# Substitutions in a minibinder against bacterial ribosomal protein uS15

The target was the bacterial small ribosomal subunit protein uS15.

Target sequence: MVMTAAQKSQVIEEHKKHEGDTGSPEVQVALLTARIEYLTGHFKTHTKDYHSRTGLLKLVGQRRKLLNYLKKVDVQRYRDLIAKLGIRK

Starting minibinder: SVLKKLKDALSKFLKGIITEEQDEAIEDFIDKMEGLGLSEENREKLEKLKELKDEFVEEDEDDDIFDKILREMFDLYIKMVDQEEKKKKKKKKQ

Modelled complex:
Amino acid sequence: MVMTAAQKSQVIEEHKKHEGDTGSPEVQVALLTARIEYLTGHFKTHTKDYHSRTGLLKLVGQRRKLLNYLKKVDVQRYRDLIAKLGIRK
Amino acid sequence: SVLKKLKDALSKFLKGIITEEQDEAIEDFIDKMEGLGLSEENREKLEKLKELKDEFVEEDEDDDIFDKILREMFDLYIKMVDQEEKKKKKKKKQ
């Protein structure tokens, strides 16, 4: 299952740094987080779907790398993003 | 059940945004595994996971070690699900 165009647009709108921003670390992390949450939910009911396992693990690693990058280059943007993602729970 | 708690710990690790959340989830997963009856193979895999966690801390939370932990935790969880399914089948045959 993939995100709908409407779901993507909402995530981009909530995290963009400026109008037209679709590629900043914040937007990328937010999109990855939504996909990870969807696939984690799928895993809870389809534990032996090993095809989805590989995809899920890749997304988690990619998000971690982006978060570490953001923390290194701009700790305040990193803190703001983490707070924003944690509040969405 | 312990298996549900194990799944919850793995899910917390997968969803974790910050390292603190991920470290807590790894420790919780290991703690729940220690409470289970493990085969020799699964005990060895659990000991490997513990070594990776120690290495993760020593290597300043290196990304390659993180990926190994993620894979090992997932594989262990799947093996424990298989173990529980086999136990249920034996119980039904009695």

All structures and effects reported here come from a predictive model, and none was measured.

## Helix 4 and the edges of the interface

The first variant combined Arg71Tyr, Phe74Tyr and Glu85Trp in binder helix 4 and was predicted to be harmless but no improvement. Tyr71 rested against target Leu57, which the arginine had only grazed. Tyr74 kept the phenylalanine's contacts with target Arg53 and Leu57 but lost Phe43 and Leu56, and Trp85 gave up a salt bridge to target Lys48. Gains and losses may have cancelled. The starting design remained the running best.

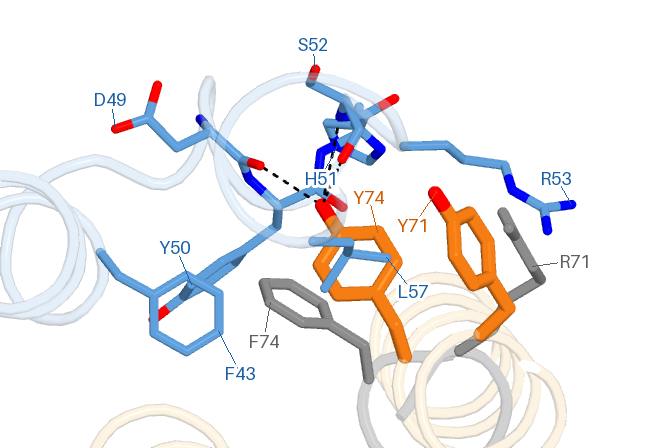
Phe74Tyr and Arg71Tyr near target Phe43, Arg53 and Leu57, with old side chains in gray, new ones in orange and target residues in blue. Only one of the repeated predictions is pictured each time, with dashes for its possible hydrogen bonds; the discussion ignores those that don't recur across predictions.

Thr19Gln, at the end of helix 1, gave a better predicted binder and became the running best. The threonine had brushed target Arg64, whereas the glutamine lay loosely against the target loop of Gly86, Ile87 and Arg88. Nearby, binder Ile18 gained packing against target Ile36 and Glu37, and backbone hydrogen bonding to target Arg63 passed from binder Leu14 and Gly16 to Ile17. The benefit may have come from this reseating of the helix end more than from the glutamine's own light contacts.

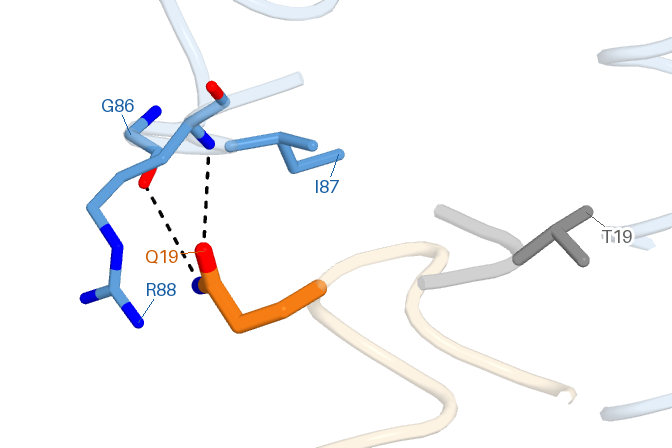
Thr19Gln beside target Gly86, Ile87 and Arg88, with the old binder laid onto the new pose.

Asp60Glu, in the binder loop before helix 4, left predicted affinity essentially unchanged and was not kept. Neither residue made a lasting contact with the target, so the longer side chain apparently had nothing to reach.

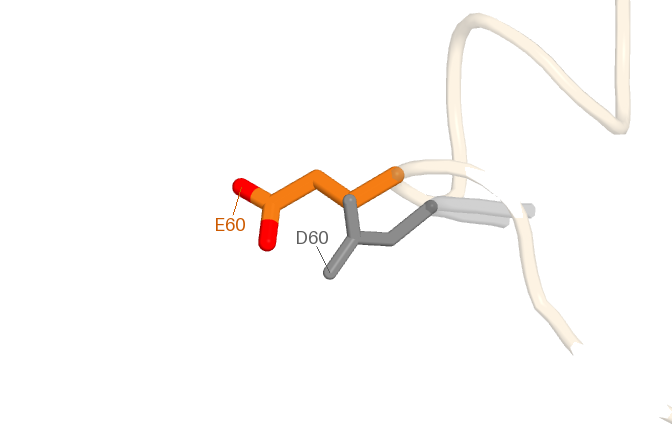
Asp60Glu, with no target residue close enough to be drawn.

## Helix 1 and its neighboring contacts

With Leu14Ile in helix 1 and Asp75Ser and Tyr77Lys in helix 4, predicted affinity fell sharply. Ile14 still met target Leu56 and added Thr40. Ser75 lost the aspartate's salt bridge to target Arg53, and Lys77 lost the tyrosine's faint contact with target Thr47. Removing a negative charge and adding a positive one near a basic surface could have been costly, as could the branched isoleucine, but the effects were not separable. The variant was discarded.

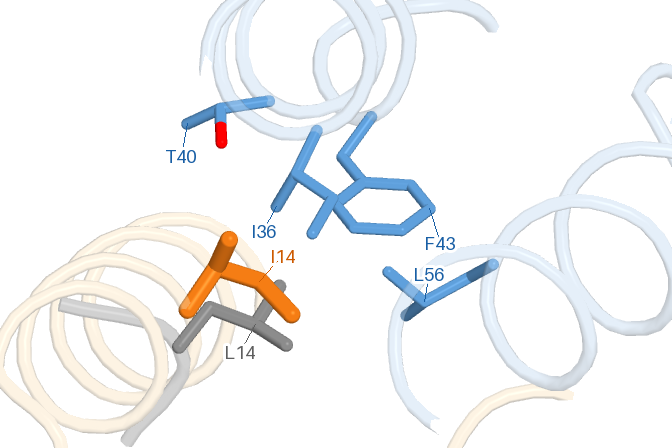
Leu14Ile among target Ile36, Thr40, Phe43 and Leu56.

The combination of Ser11Ile, Asp63Asn and Tyr77His was more likely to bind, by the model. In helix 1, Ser11 had touched only target Lys44, while the larger, nonpolar isoleucine also covered Thr40 and Phe43. In the loop, Asn63 exchanged a salt bridge with target Arg64 and a hydrogen bond to Asn68 for hydrogen bonds to Arg64 and the Gly61 backbone. His77 formed a hydrogen bond with target Arg53 that the tyrosine had lacked. Any of these could have contributed, and all three entered the running best.

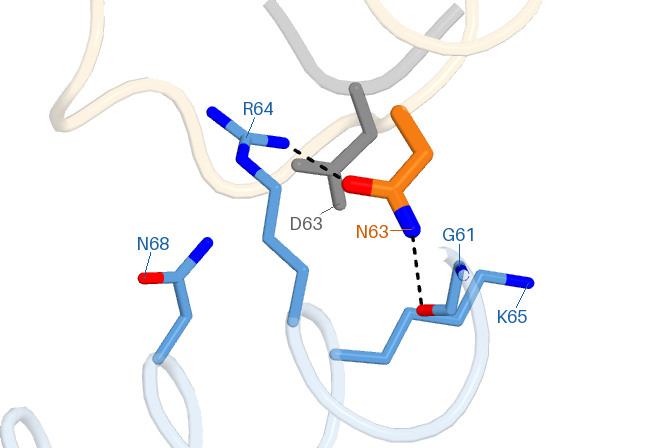
Asp63Asn with target Gly61, Arg64, Lys65 and Asn68.

Ile11Leu, Ile18Arg and Gln22Asn together made a poorer predicted binder and were dropped. Leu11 retained target Phe43 and Lys44 but lost Thr40. Arg18 preserved the isoleucine's packing and added a salt bridge to target Glu37 and a hydrogen bond to the Leu85 backbone, yet it also brought positive charge close to target Arg63. In helix 2, Asn22 only skimmed target Arg64, as the glutamine had. Repulsion at position 18 or reduced packing at position 11 may have outweighed the new polar bonds.

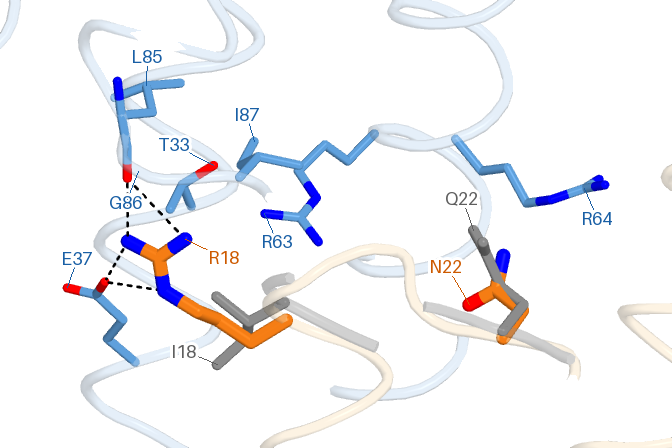
Ile18Arg and Gln22Asn near target Glu37, Arg63, Arg64 and Leu85.

## The binding face of helix 4

Phe66Tyr had no appreciable effect on predicted binding and was not adopted. Both rings lay against target Val60 and Arg64, and the added hydroxyl found no target partner.

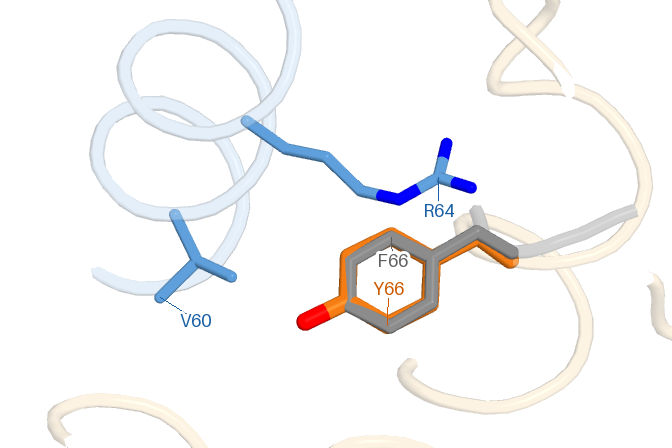
Phe66Tyr against target Val60 and Arg64.

Val81Leu raised predicted affinity and was carried forward. Valine had packed against target Lys48 alone, and leucine extended to Thr47 as well. Binder Leu10 and Phe74 also gained contacts with target Phe43 and Leu56, respectively, although binder Lys7 lost a hydrogen bond. The longer nonpolar side chain probably filled the space beside this target loop more fully.

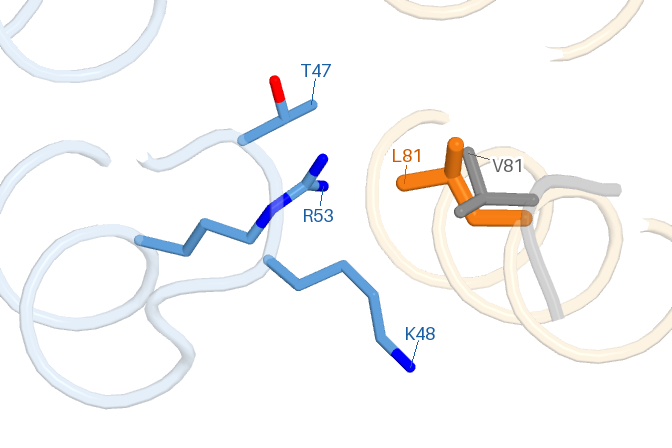
Val81Leu near target Thr47, Lys48 and Arg53.

Ile78Tyr was expected to bind about as well as the running best, which stayed in place. Isoleucine had made only marginal contact with target Arg53, while tyrosine packed against Lys48, Tyr50 and Arg53. The contacts did not explain why this broader coverage brought no gain.

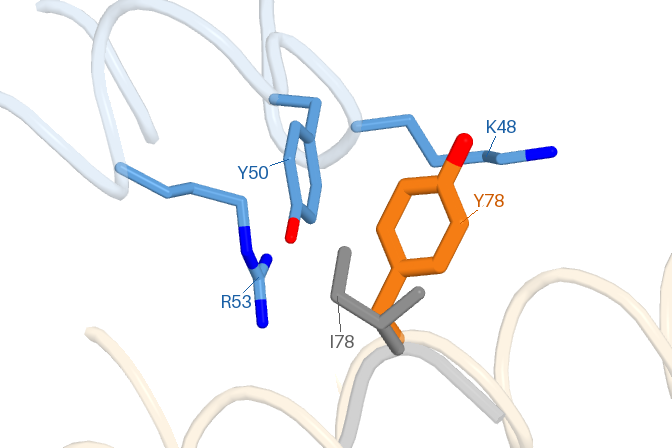
Ile78Tyr among target Lys48, Tyr50 and Arg53.

## The hydrophobic patch at target Leu56, Leu57 and Val60

Leu14Asp, in helix 1, was predicted to be very harmful and was rejected. Leucine had packed against target Thr40 and Leu56, and aspartate abandoned both for a salt bridge to target Arg53. Binder Lys7, Leu10 and Ile18 also lost packing contacts. The ion pair appeared to be a poor replacement for nonpolar contact here, perhaps because a carboxylate is costly to remove from water.

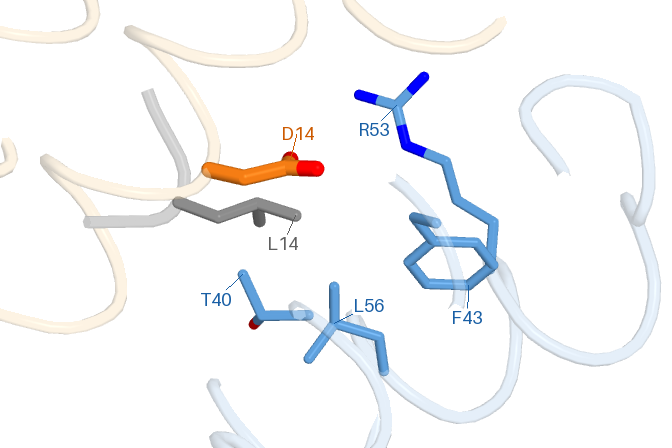
Leu14Asp with target Thr40, Phe43, Arg53 and Leu56.

The Leu70Glu variant, altered in helix 4, was expected to be a much weaker binder and was set aside. Leucine had spanned target Leu57 and Val60, but glutamate reached only Leu57. Binder Asp60 and Asn63 also lost hydrogen bonds to the target. The likely cause was a charged group placed on a hydrophobic surface that it covered less well.

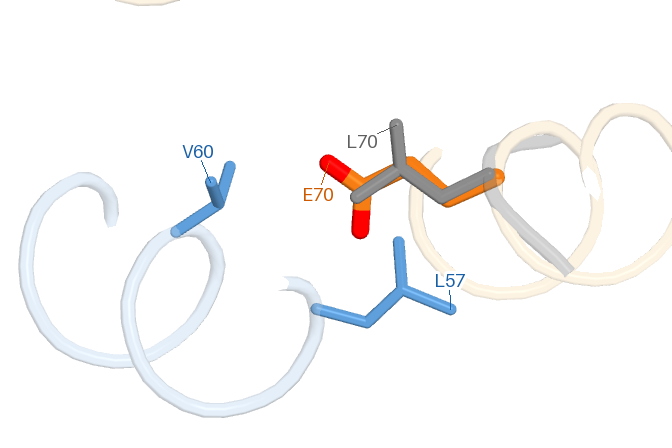
Leu70Glu beside target Leu57 and Val60.

Phe56Leu, Asp60Glu and Leu70Tyr jointly lowered predicted affinity and were not retained. In the binder loop, Leu56 lost the phenylalanine's slight contact with target Arg64. Asp60 had by then acquired backbone hydrogen bonds to target Arg64 and Asn68, of which Glu60 kept only the former. Tyr70, like Glu70, met target Leu57 but missed Val60. This recurrence suggested that the fit of leucine mattered, though the loop substitutions could have shared the cost.

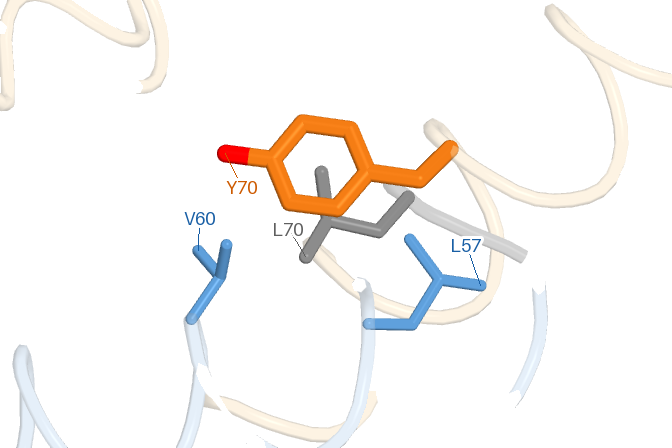
Leu70Tyr beside target Leu57 and Val60.

## The helix ends and binder loops

A variant carrying Ile18Tyr, Ser39Thr and Asp60Glu was less likely to bind, by the model, and was dropped. Ile18 had packed against target Ile36 and Glu37 and made a backbone hydrogen bond to Arg63. Tyrosine instead lay against target Ile82 and Gly86, and the binder shifted on the target. Loop position 39 stayed clear of the target with either residue, and Glu60 again lacked the bond to target Asn68. The bulky ring may have displaced the end of helix 1, but it was not tested alone.

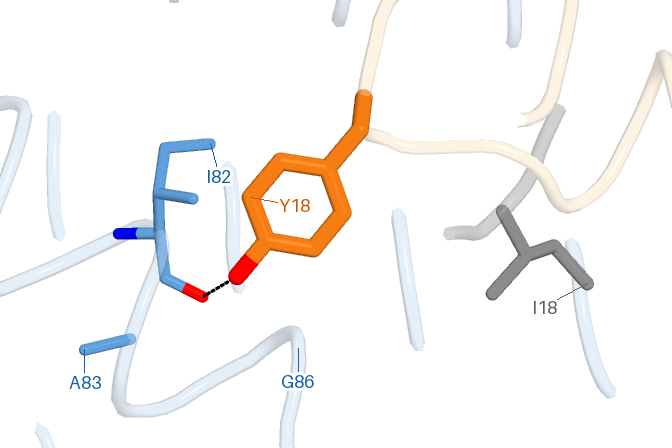
Ile18Tyr near target Ile82, Ala83 and Gly86, with the old binder laid onto the new pose.

Glu61Arg, Leu81Gln and Asp82Asn were together predicted to be neutral, leaving the running best unchanged. In the loop, Arg61 traded a salt bridge with target Lys72 for a backbone hydrogen bond to Arg64. In helix 4, Gln81 made only glancing contact with target Thr47 and Tyr50 in place of the leucine's packing, and Asn82 lost the salt bridge to target Lys48. The binder also moved, and its Lys7 gained hydrogen bonds to the backbone of target Phe43 and Lys44, which may have offset the losses.

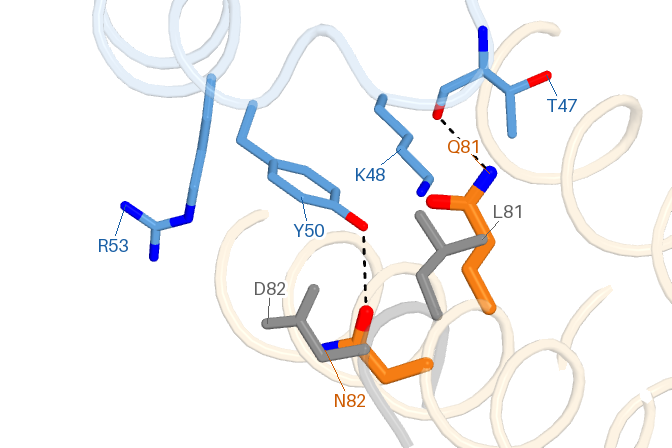
Leu81Gln and Asp82Asn near target Thr47, Lys48, Tyr50 and Arg53.

Ile18Ala gave a poorer predicted binder and was not kept. Alanine held none of the isoleucine's contacts with target Ile36, Glu37 and Arg63, and the binder settled into a different position. This single substitution supported the inference that Ile18 anchored the end of helix 1. Together with the arginine and tyrosine variants, it pointed to a preference for a medium-sized aliphatic side chain.

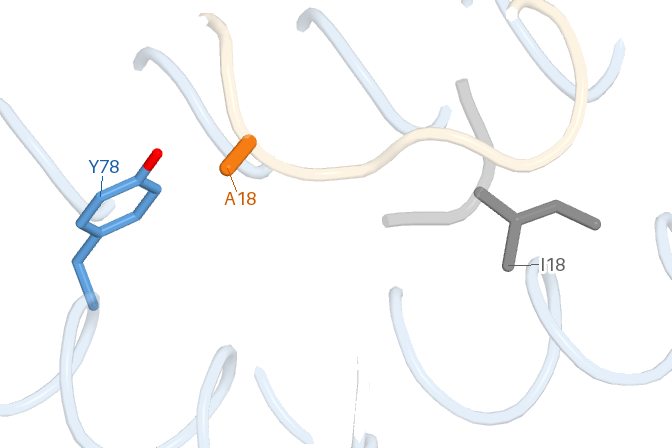
Ile18Ala and target Tyr78, with the old binder laid onto the new pose.

With Glu21Arg, Asp64Glu and Ile78Ala, predicted affinity rose, and all three joined the running best. In the loop after helix 1, Arg21 replaced a salt bridge to target Arg88 with a like-charge approach, an unlikely source of benefit. Binder position 64 in helix 4 had no persistent target contact before or after. Ala78, unlike the isoleucine that had grazed target Arg53, packed against target Tyr50 and bonded to it through the backbone. Binder Asp82 also gained packing and a hydrogen bond with that tyrosine. The small side chain may have allowed a closer approach, although no variant isolated its effect.

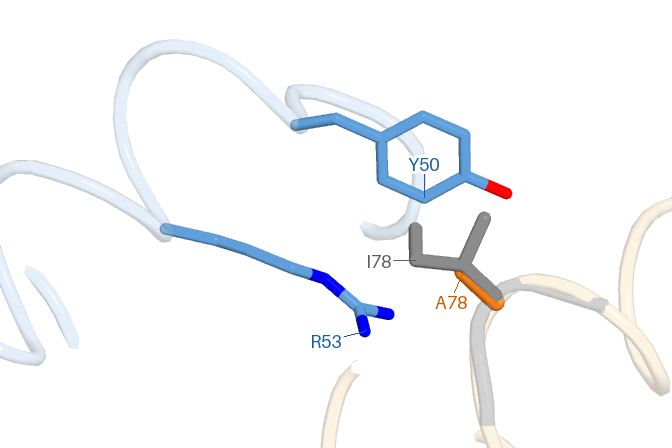
Ile78Ala with target Tyr50 and Arg53.

Phe56Trp, in the loop before helix 4, was predicted to be harmful and was discarded. Tryptophan packed against target Arg64, which phenylalanine had scarcely reached. However, binder Glu58 and Asp60 lost their backbone hydrogen bonds to that arginine, while Glu61 gained one. The larger ring may have disturbed the way the loop wrapped around it.

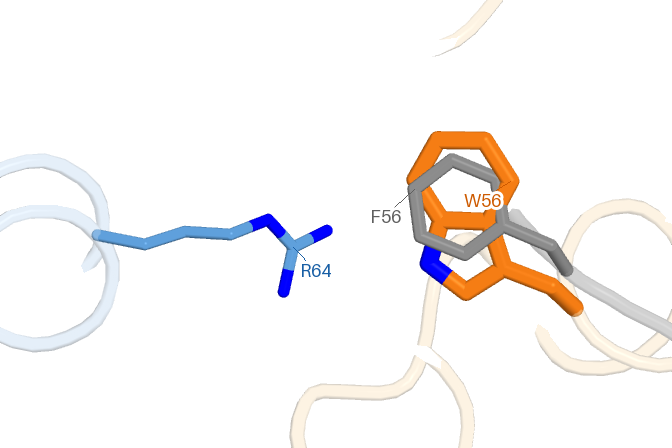
Phe56Trp beside target Arg64.

## The complete interface

The best design overall carried Ser11Ile, Thr19Gln, Glu21Arg, Asp63Asn, Asp64Glu, Tyr77His, Ile78Ala and Val81Leu. It was expected to be a far stronger binder than the starting design, and its interface was predicted with confidence.

Final minibinder: SVLKKLKDALIKFLKGIIQERQDEAIEDFIDKMEGLGLSEENREKLEKLKELKDEFVEEDEDNEIFDKILREMFDLHAKMLDQEEKKKKKKKKQ

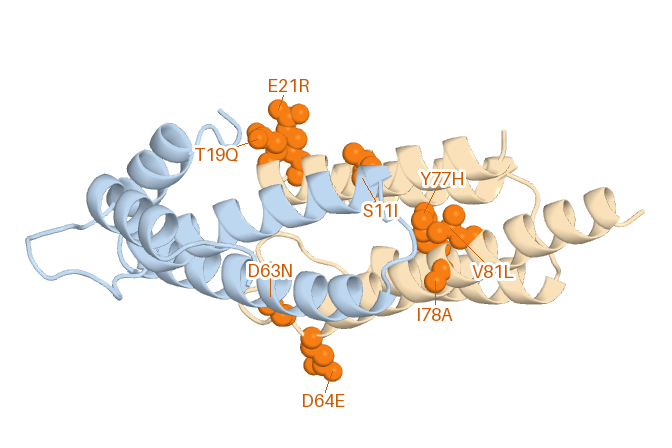
The whole final complex, with the target in pale blue, the binder in pale orange and side chains that differ from the start as orange spheres.

The predictions favored a nonpolar center, with binder Leu14 against target Thr40 and Leu56 and binder Leu70 across target Leu57 and Val60. Binder Ile11 covered target Thr40 and Phe43, and aromatic residues at binder positions 66 and 74 completed the surface. At the end of helix 1, the model preferred Ile18 against target Ile36 and Glu37, followed by Gln19 toward the target's C-terminal loop.

Along helix 4, the favored design placed His77 at target Arg53, a small Ala78 against target Tyr50, and acidic Asp82 and Glu85 at target Lys48. Leucine was preferred to valine at binder position 81, although a variant that replaced both it and Asp82 was tolerated. Binder loop residues 58 to 63 held target Arg64, largely through backbone hydrogen bonds.

The predictions argued most strongly against acidic side chains at binder positions 14 and 70. They also disfavored replacing binder Ile18 or enlarging binder Phe56. Added bulk or a new salt bridge did not reliably improve predicted binding, particularly when existing packing or backbone bonds were lost.